Design review of a minibinder against a bacterial helix-turn-helix domain-containing protein

The starting design was a 65-residue, three-helix minibinder that lay across a largely helical surface of its target, a bacterial helix-turn-helix domain-containing protein. All structures and binding effects described here were predicted by computation, not measured in a laboratory.

Target sequence: MELDISSKRAKKLVREHSLTQEEIQQIIASARINLATFDPEYRTNVTQIADDLQKSRPTIYGWADRAIEATIHSLRNIRTGRPPKERERANNVDS

Starting binder sequence: SPLSPLEIAIIAIRIIVILLEGGPSGEEEAEEILAALPPETRKLVKRAMKIHIKVAKKEIKKAKQ

Folding the sequences together gives this model.
């Protein structure tokens, strides 16, 4: 499935992160699920999202939960000003 | 005034949805939201967007196995 990414800022985001079409679909899905969780005025059809991605509902909820939890966790670390003690070799694979 | 990490994350995911689903009108709406934020908050929202995207990429990479 191909998404029509037409806005200049969205194209910049796609280029900045080197996103494939599959990644864009999942990012949209995770963001829509998370937005529906926290914004009572926002509704999305999670069953349709799961069908479109050919994944189970628990799978896509898991993706969304991990994305938002990681986001919140990272922001809390910035606010404390304390760097993480743990320097994972797996996270430092670019060298 | 400082927003909580949750509040910042909610703004970030809202902007992701608006940008990737909304075409030209979504871009205009996202710009208005960002412009209304204090500069430091705007930086945190943009960082939160990047983190959310990065984690979603990791999940796709894992699922391909």
């Amino acid at each position: 499935m191909e998404l029509d990414i037409s806005s200049k800022r969205a194209k910049k985001l796609v280029r900045e992160h080197s996103l494939t079409q599959e990644e864009i679909q999942q990012i949209i899905a995770s963001a829509r699920i998370n937005l529906a969780t926290f914004d009572p005025e926002y509704r999305t059809n999670v069953t349709q999202i799961a069908d479109d991605l050919q994944k189970s509902r628990p799978t896509i909820y898991g993706w969304a939960d991990r994305a938002i939890e990681a986001t919140i966790h990272s922001l809390r670390n910035i606010r404390t000003g304390r760097p993480p003690k743990e320097r994972e070799r797996a996270n430092n694979v670019d060298s | 005034s400082p927003l909580s990490p949750l509040e910042i994350a909610i703004i970030a995911i809202r902007i992701i949805v608006i940008l990737l689903e909304g075409g030209p009108s979504g871009e205009e709406e996202a710009e208005e939201i960002l412009a209304a934020l204090p500069p430091e908050t705007r930086k945190l929202v943009k960082r939160a967007m990047k983190i959310h995207i990065k984690v979603a990429k990791k999940e796709i990479k894992k699922a391909k196995q």

Binder helix 1 laid I10, I13, V17 and L20 along a hydrophobic stretch formed by target I28, A31, L35 and F38, while its R14 and E21 made salt bridges with target D39 and R32. Helix 2 reached target R9 through E27 and E31. Helix 3 set H52 among target S30, A31, A67 and I68, and I53 against target L13, H17, L19 and I27. Its K50, E59 and K64 paired with target E16, R66 and E22, respectively.

Each candidate carried a swap in the binder and was compared with the reference, meaning the best design up to that point.

1. K43R ranked about the same as the starting design. Neither lysine nor arginine held a lasting contact with the target from this helix 3 position, and the swap preserved the positive charge. Neighbouring binder L44 lost its contact with target I78 at no evident cost. The swap was not kept.

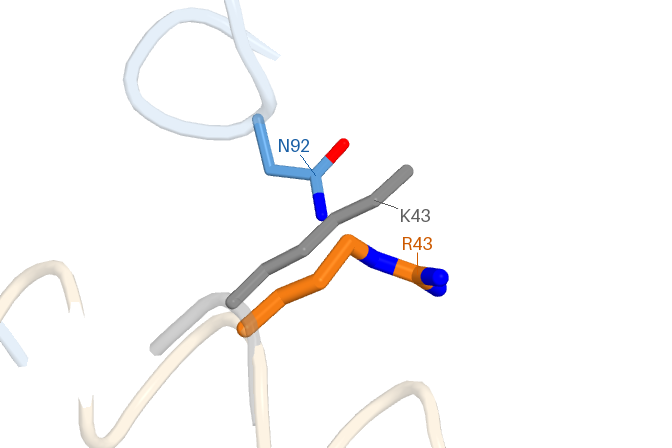
Binder swap K43R is shown with target N92, with the old side chain in gray, the new one in orange and the target in blue. In every panel, a dashed line is a polar contact in that particular model; the text follows the consensus of the predictions, so the two can differ.

2. L44N was predicted to be tolerated, with no gain. The leucine in helix 3 had rested against target L75 and I78, which the polar asparagine only grazed. Binder K46 also ceased to sit near the like-charged target R9. Either the leucine contributed little or the two effects offset each other. The reference stayed the same.

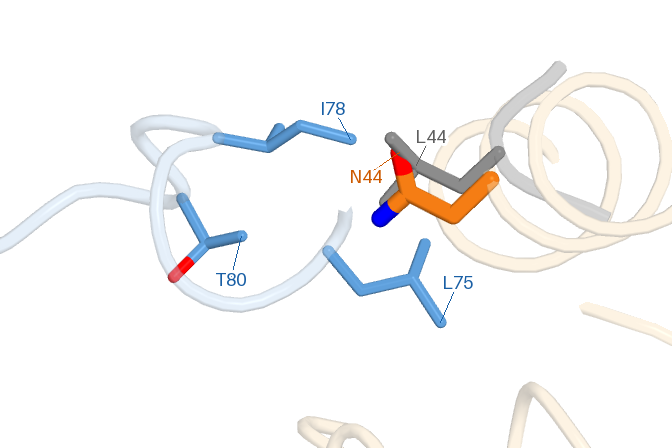
Binder swap L44N is shown with target L75, I78 and T80.

3. K50V left the ranking essentially unchanged. Valine kept this helix 3 position against target H17 but could not replace the lysine's salt bridge with target E16. Elsewhere, binder L6 reached target I72 and binder H52 lost contact with target I68. The salt bridge appeared dispensable, although with nothing gained the lysine was retained.

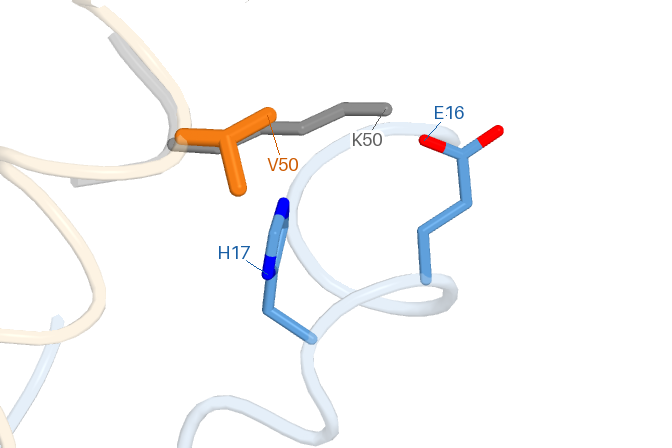
Binder swap K50V is shown with target E16 and H17.

4. A48Y performed on a par with the reference in silico. Like the alanine, the much larger tyrosine in helix 3 lay against target L75. Binder H52 gained a hydrogen bond to target T71, but binder P5, I8 and I13 lost contacts with target R79, L75 and N34, respectively. The added bulk seemed merely to redistribute contacts, and it was not carried forward.

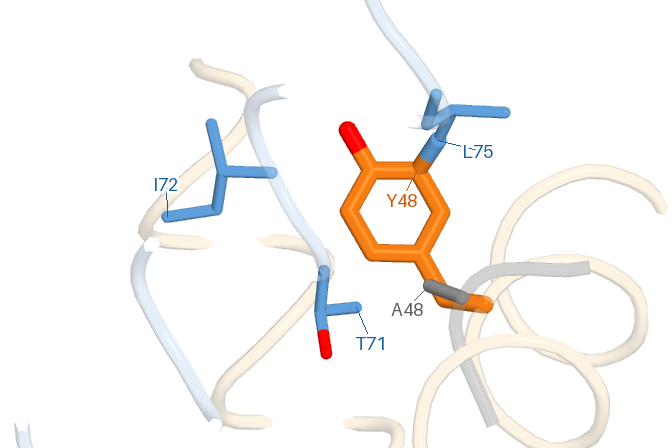
Binder swap A48Y is shown with target T71, I72 and L75.

5. A9Q was predicted to bind worse. The alanine in helix 1 had only brushed target I68, T71, I72 and L75. Glutamine pressed against target I68 and T71 and hydrogen-bonded to the I68 backbone. Meanwhile, binder H52 lost both its contact with target I68 and its hydrogen bond to target N34, suggesting that the longer side chain crowded a site shared with helix 3. Alanine stayed.

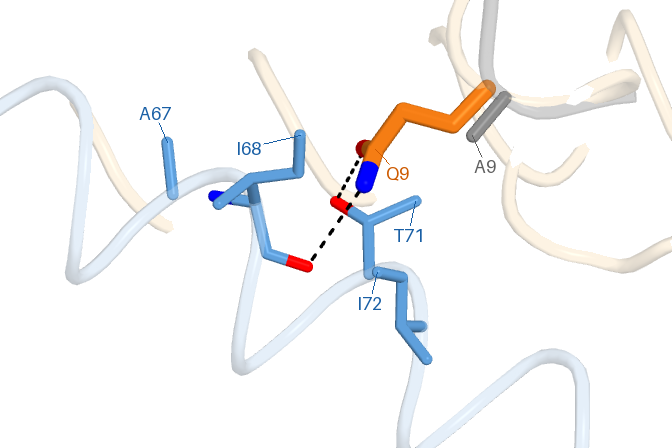
Binder swap A9Q is shown with target A67, I68, T71 and I72.

6. P24A ranked level with the reference. The proline, at the start of helix 2, had made only glancing contact with target S6. Alanine, which frees the backbone from proline's ring, formed a backbone hydrogen bond to that serine. The new bond brought no net predicted benefit, so the starting design remained the reference.

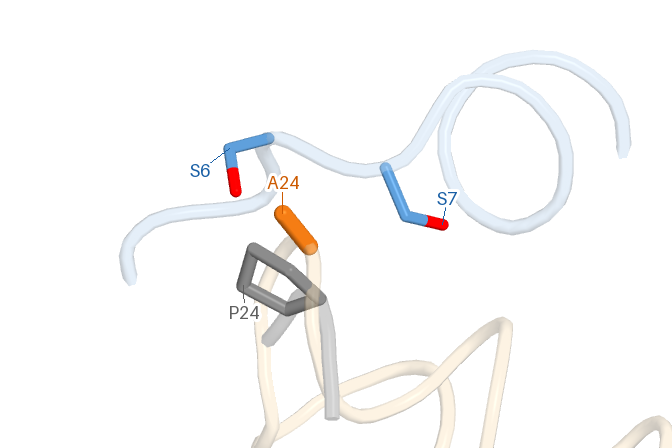
Binder swap P24A is shown with target S6 and S7.

7. H52F outperformed the reference in silico. From helix 3, phenylalanine occupied the same site among target S30, A31, A67 and I68, giving up the histidine's hydrogen bond to target N34. That site was mostly nonpolar, so a hydrophobic ring probably suited it better than a polar one that is costly to remove from water. Binder L6 and A63 also gained contacts with target I72 and W63, while binder P5, I16 and E21 lost some packing. This candidate became the reference.

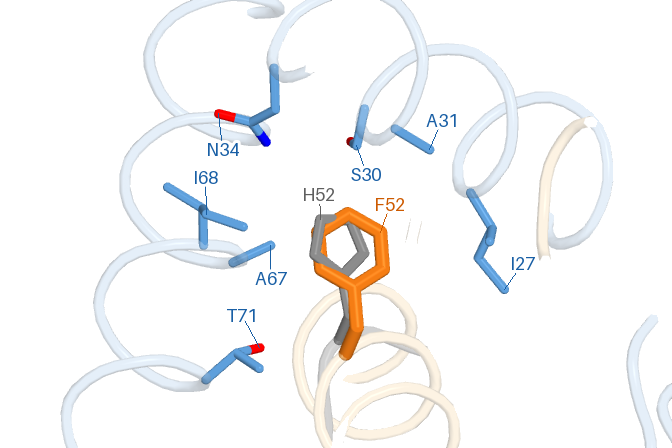
Binder swap H52F is shown with target I27, S30, A31, N34, A67, I68 and T71.

8. I53V was predicted to be tolerated but no better than the new reference. Shorter by one carbon, valine still met target H17, L19 and I27 but no longer reached target L13. Among other shifts, binder E27 gained a hydrogen bond to target S7 and binder K57 a salt bridge with target E23. A smaller hydrophobic residue apparently sufficed here in helix 3, but the swap was not adopted.

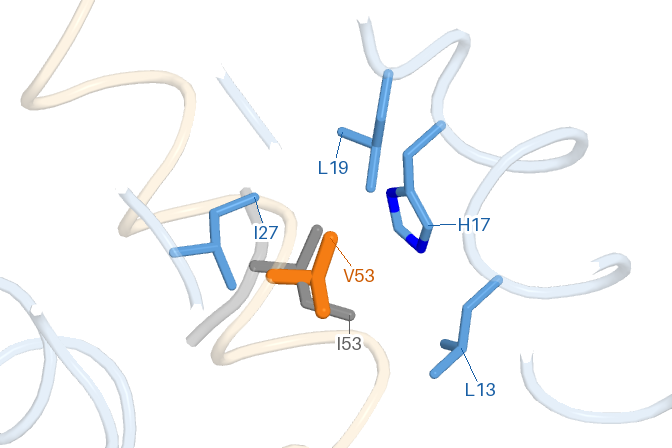
Binder swap I53V is shown with target L13, H17, L19 and I27.

9. K57Y ranked worse. Tyrosine preserved this helix 3 position's packing against target L19 and E23 but lost the lysine's hydrogen bond to the backbone of target H17. That histidine lay at the end of a helix, where exposed carbonyl groups tend to favor a positive charge, which may explain the preference for lysine. Binder F52 and I53 also lost contact with target I68 and L19, respectively. Lysine was kept.

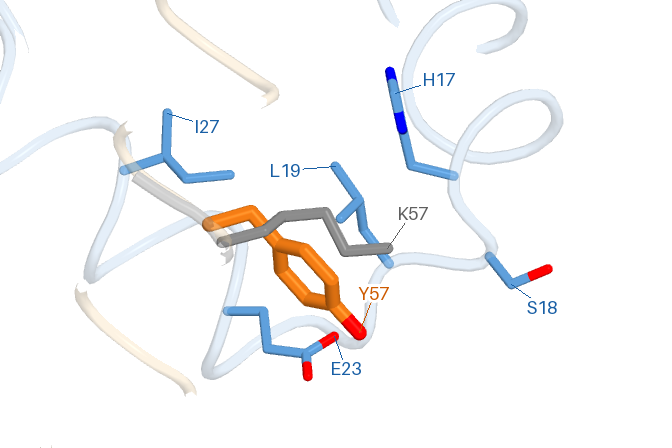
Binder swap K57Y is shown with target H17, S18, L19, E23 and I27.

10. L19F underperformed in silico and was dropped. Leucine and phenylalanine both leaned on target R9 from helix 1. Farther away, binder L44 gained contact with target I78 and binder K57 lost contact with target L19. The rigid ring may have fitted less comfortably, but the contacts offered no clear explanation.

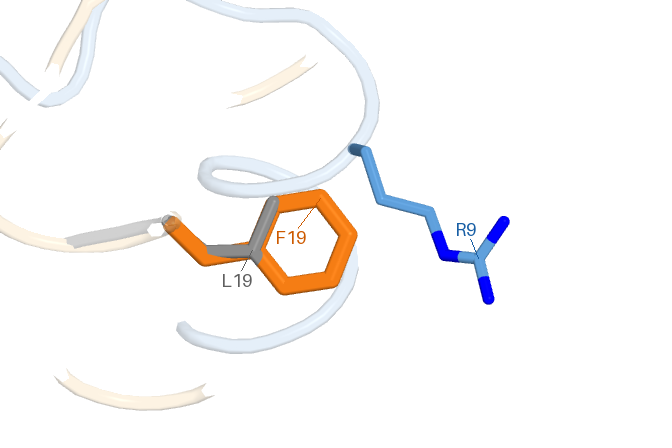
Binder swap L19F is shown with target R9.

11. V55H was neither superior nor inferior by the score. Valine in helix 3 had touched target A67 and A70, whereas histidine kept only A70, and nothing shifted elsewhere. The position seemed able to accommodate a larger, more polar side chain without profiting from it. The reference was unchanged.

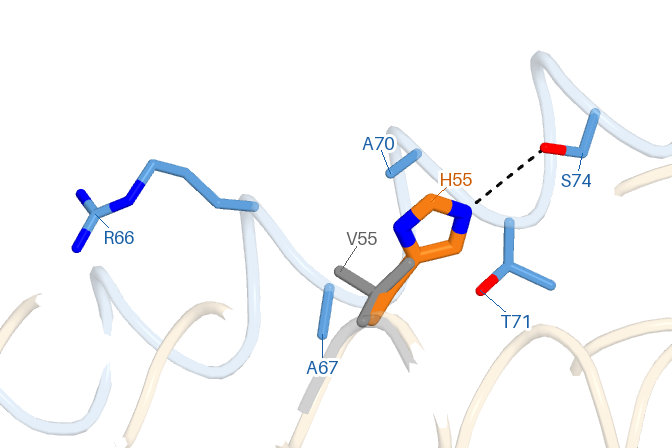
Binder swap V55H is shown with target R66, A67, A70, T71 and S74.

12. P24W made no appreciable difference to the ranking. Where proline had skimmed target S6 and S7, tryptophan made a backbone hydrogen bond to S6, as alanine had. Binder E27 gained contact with target K8, but the large ring found no steady packing of its own. The swap was set aside.

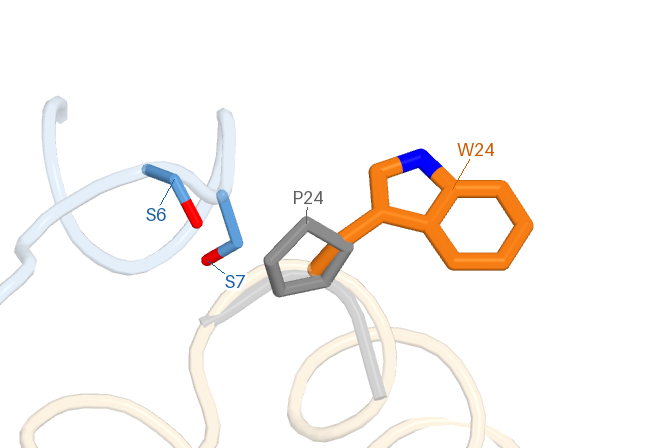
Binder swap P24W is shown with target S6 and S7.

13. P24E was predicted to bind better. Like proline, glutamate made only marginal contact with target S6 and S7, and the gains appeared nearby. Binder L20 and G23 formed backbone-to-backbone hydrogen bonds with target D4, and L20 also reached target L13, while binder V17 lost contact with target R32. Glutamate may have helped the turn between helices 1 and 2 settle against the target's N-terminal segment. Since alanine and tryptophan had not helped, removing proline seemed insufficient; attraction toward target K8 and R9 was plausible, though E24 formed no salt bridge. The reference became H52F+P24E.

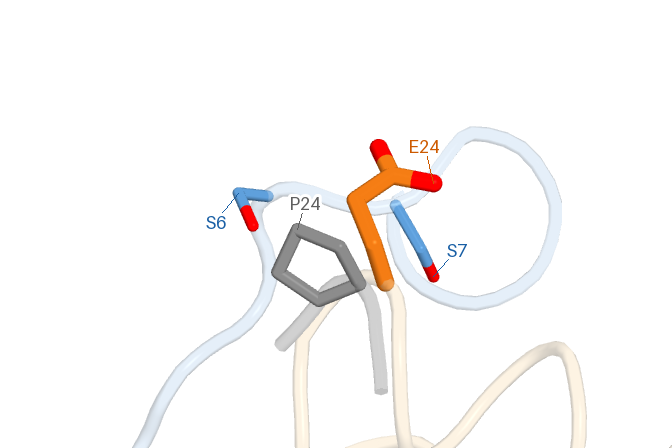
Binder swap P24E is shown with target S6 and S7.

14. L6K ranked alongside the updated reference. Lysine kept the leucine's contacts with target F38 and I72 near the start of helix 1, presumably through the hydrocarbon part of its side chain. Neighbouring binder P5 lost contact with target I72 without a clear penalty. Leucine was retained.

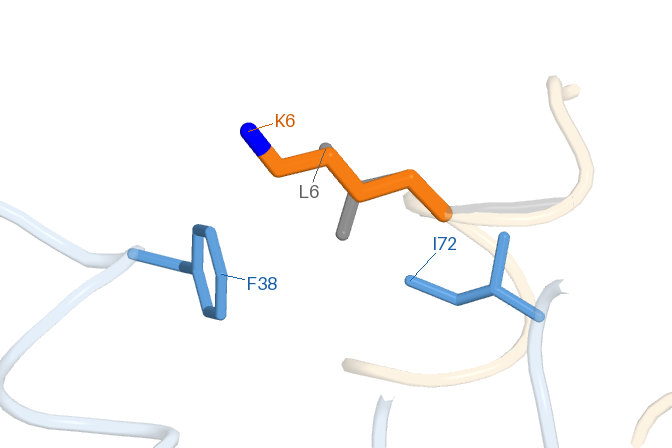
Binder swap L6K is shown with target F38 and I72.

15. G22H was predicted to be damaging. Neither residue did more than graze target D4, and binder V17 regained contact with target R32, so the contacts did not account for the decline. At the end of helix 1, glycine may have allowed a backbone turn that was less favorable for histidine. Glycine stayed in place.

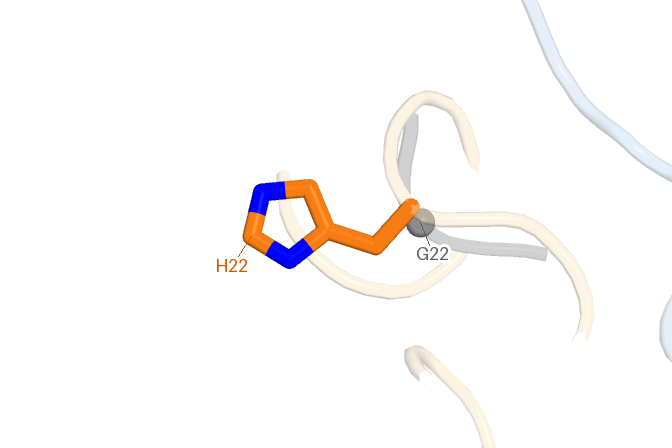
Binder swap G22H is shown with no target residue close enough to be drawn.

16. K43R, now added to H52F+P24E, was again predicted to be neutral. As before, neither side chain engaged the target steadily from this part of helix 3. Binder K57 lost its packing against target L19 with little apparent consequence, and the swap was not kept.

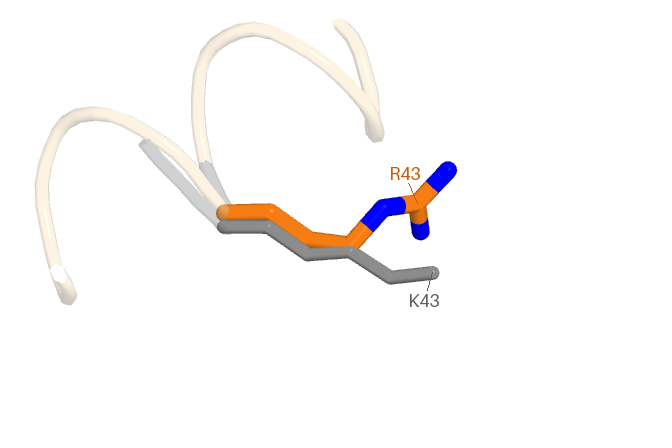
Binder swap K43R is shown with no target residue near enough to be drawn.

17. K54R roughly matched the reference in silico. The lysine in helix 3 had lain against target H17, whereas arginine kept the charge but scarcely reached that residue. This contact appeared to matter little, and the reference stood.

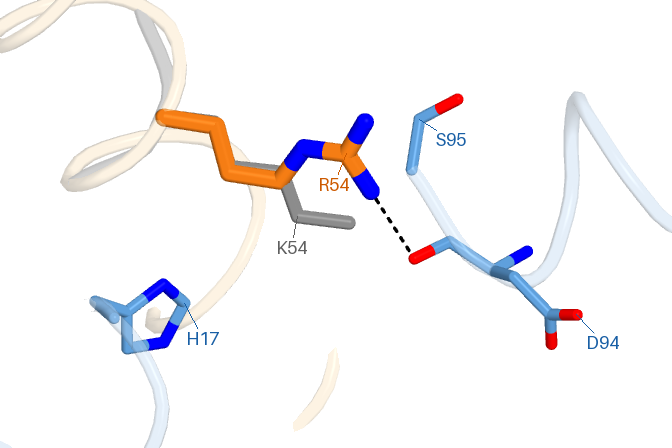
Binder swap K54R is shown with target H17, D94 and S95.

The best design overall was H52F+P24E. It ranked far better than the starting design, and its interface was predicted with confidence.

Final binder sequence: SPLSPLEIAIIAIRIIVILLEGGESGEEEAEEILAALPPETRKLVKRAMKIFIKVAKKEIKKAKQ

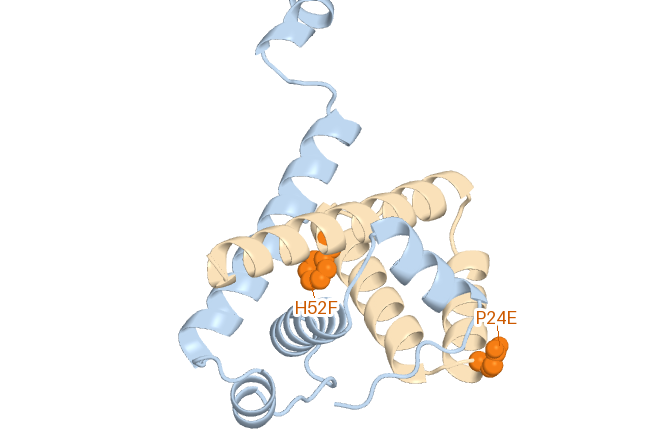
The whole final complex is shown with the target in pale blue, the binder in pale orange and the side chains changed by H52F+P24E as orange spheres.

Taken together, the predictions favored a hydrophobic face built from binder helices 1 and 3. At binder position 52, they preferred a nonpolar aromatic ring among target S30, A31, A67 and I68, even at the cost of a hydrogen bond. Position 53 accepted either isoleucine or valine against target H17, L19 and I27. Binder I10, I13, V17 and L20 covered the hydrophobic stretch from target I28 to F38, and binder R14, E21, E59 and K64 supplied salt bridges, although none of these was tested by a swap.

Near the target's N-terminus, the predictions favored glutamate at binder position 24, accompanied by backbone pairing of binder L20 and G23 with target D4. They also favored a small alanine at binder position 9, leucine at 19, glycine at 22 and a lysine at 57 able to reach the backbone of target H17. The swaps to avoid were the bulkier replacements tried there: A9Q, L19F, G22H and K57Y. Binder positions 6, 43, 44, 48, 50, 54 and 55 tolerated the alternatives tried without improving. A new hydrogen bond at the swapped residue was not enough to improve predicted binding, and each side chain was best judged together with the contacts its neighbours gained or lost.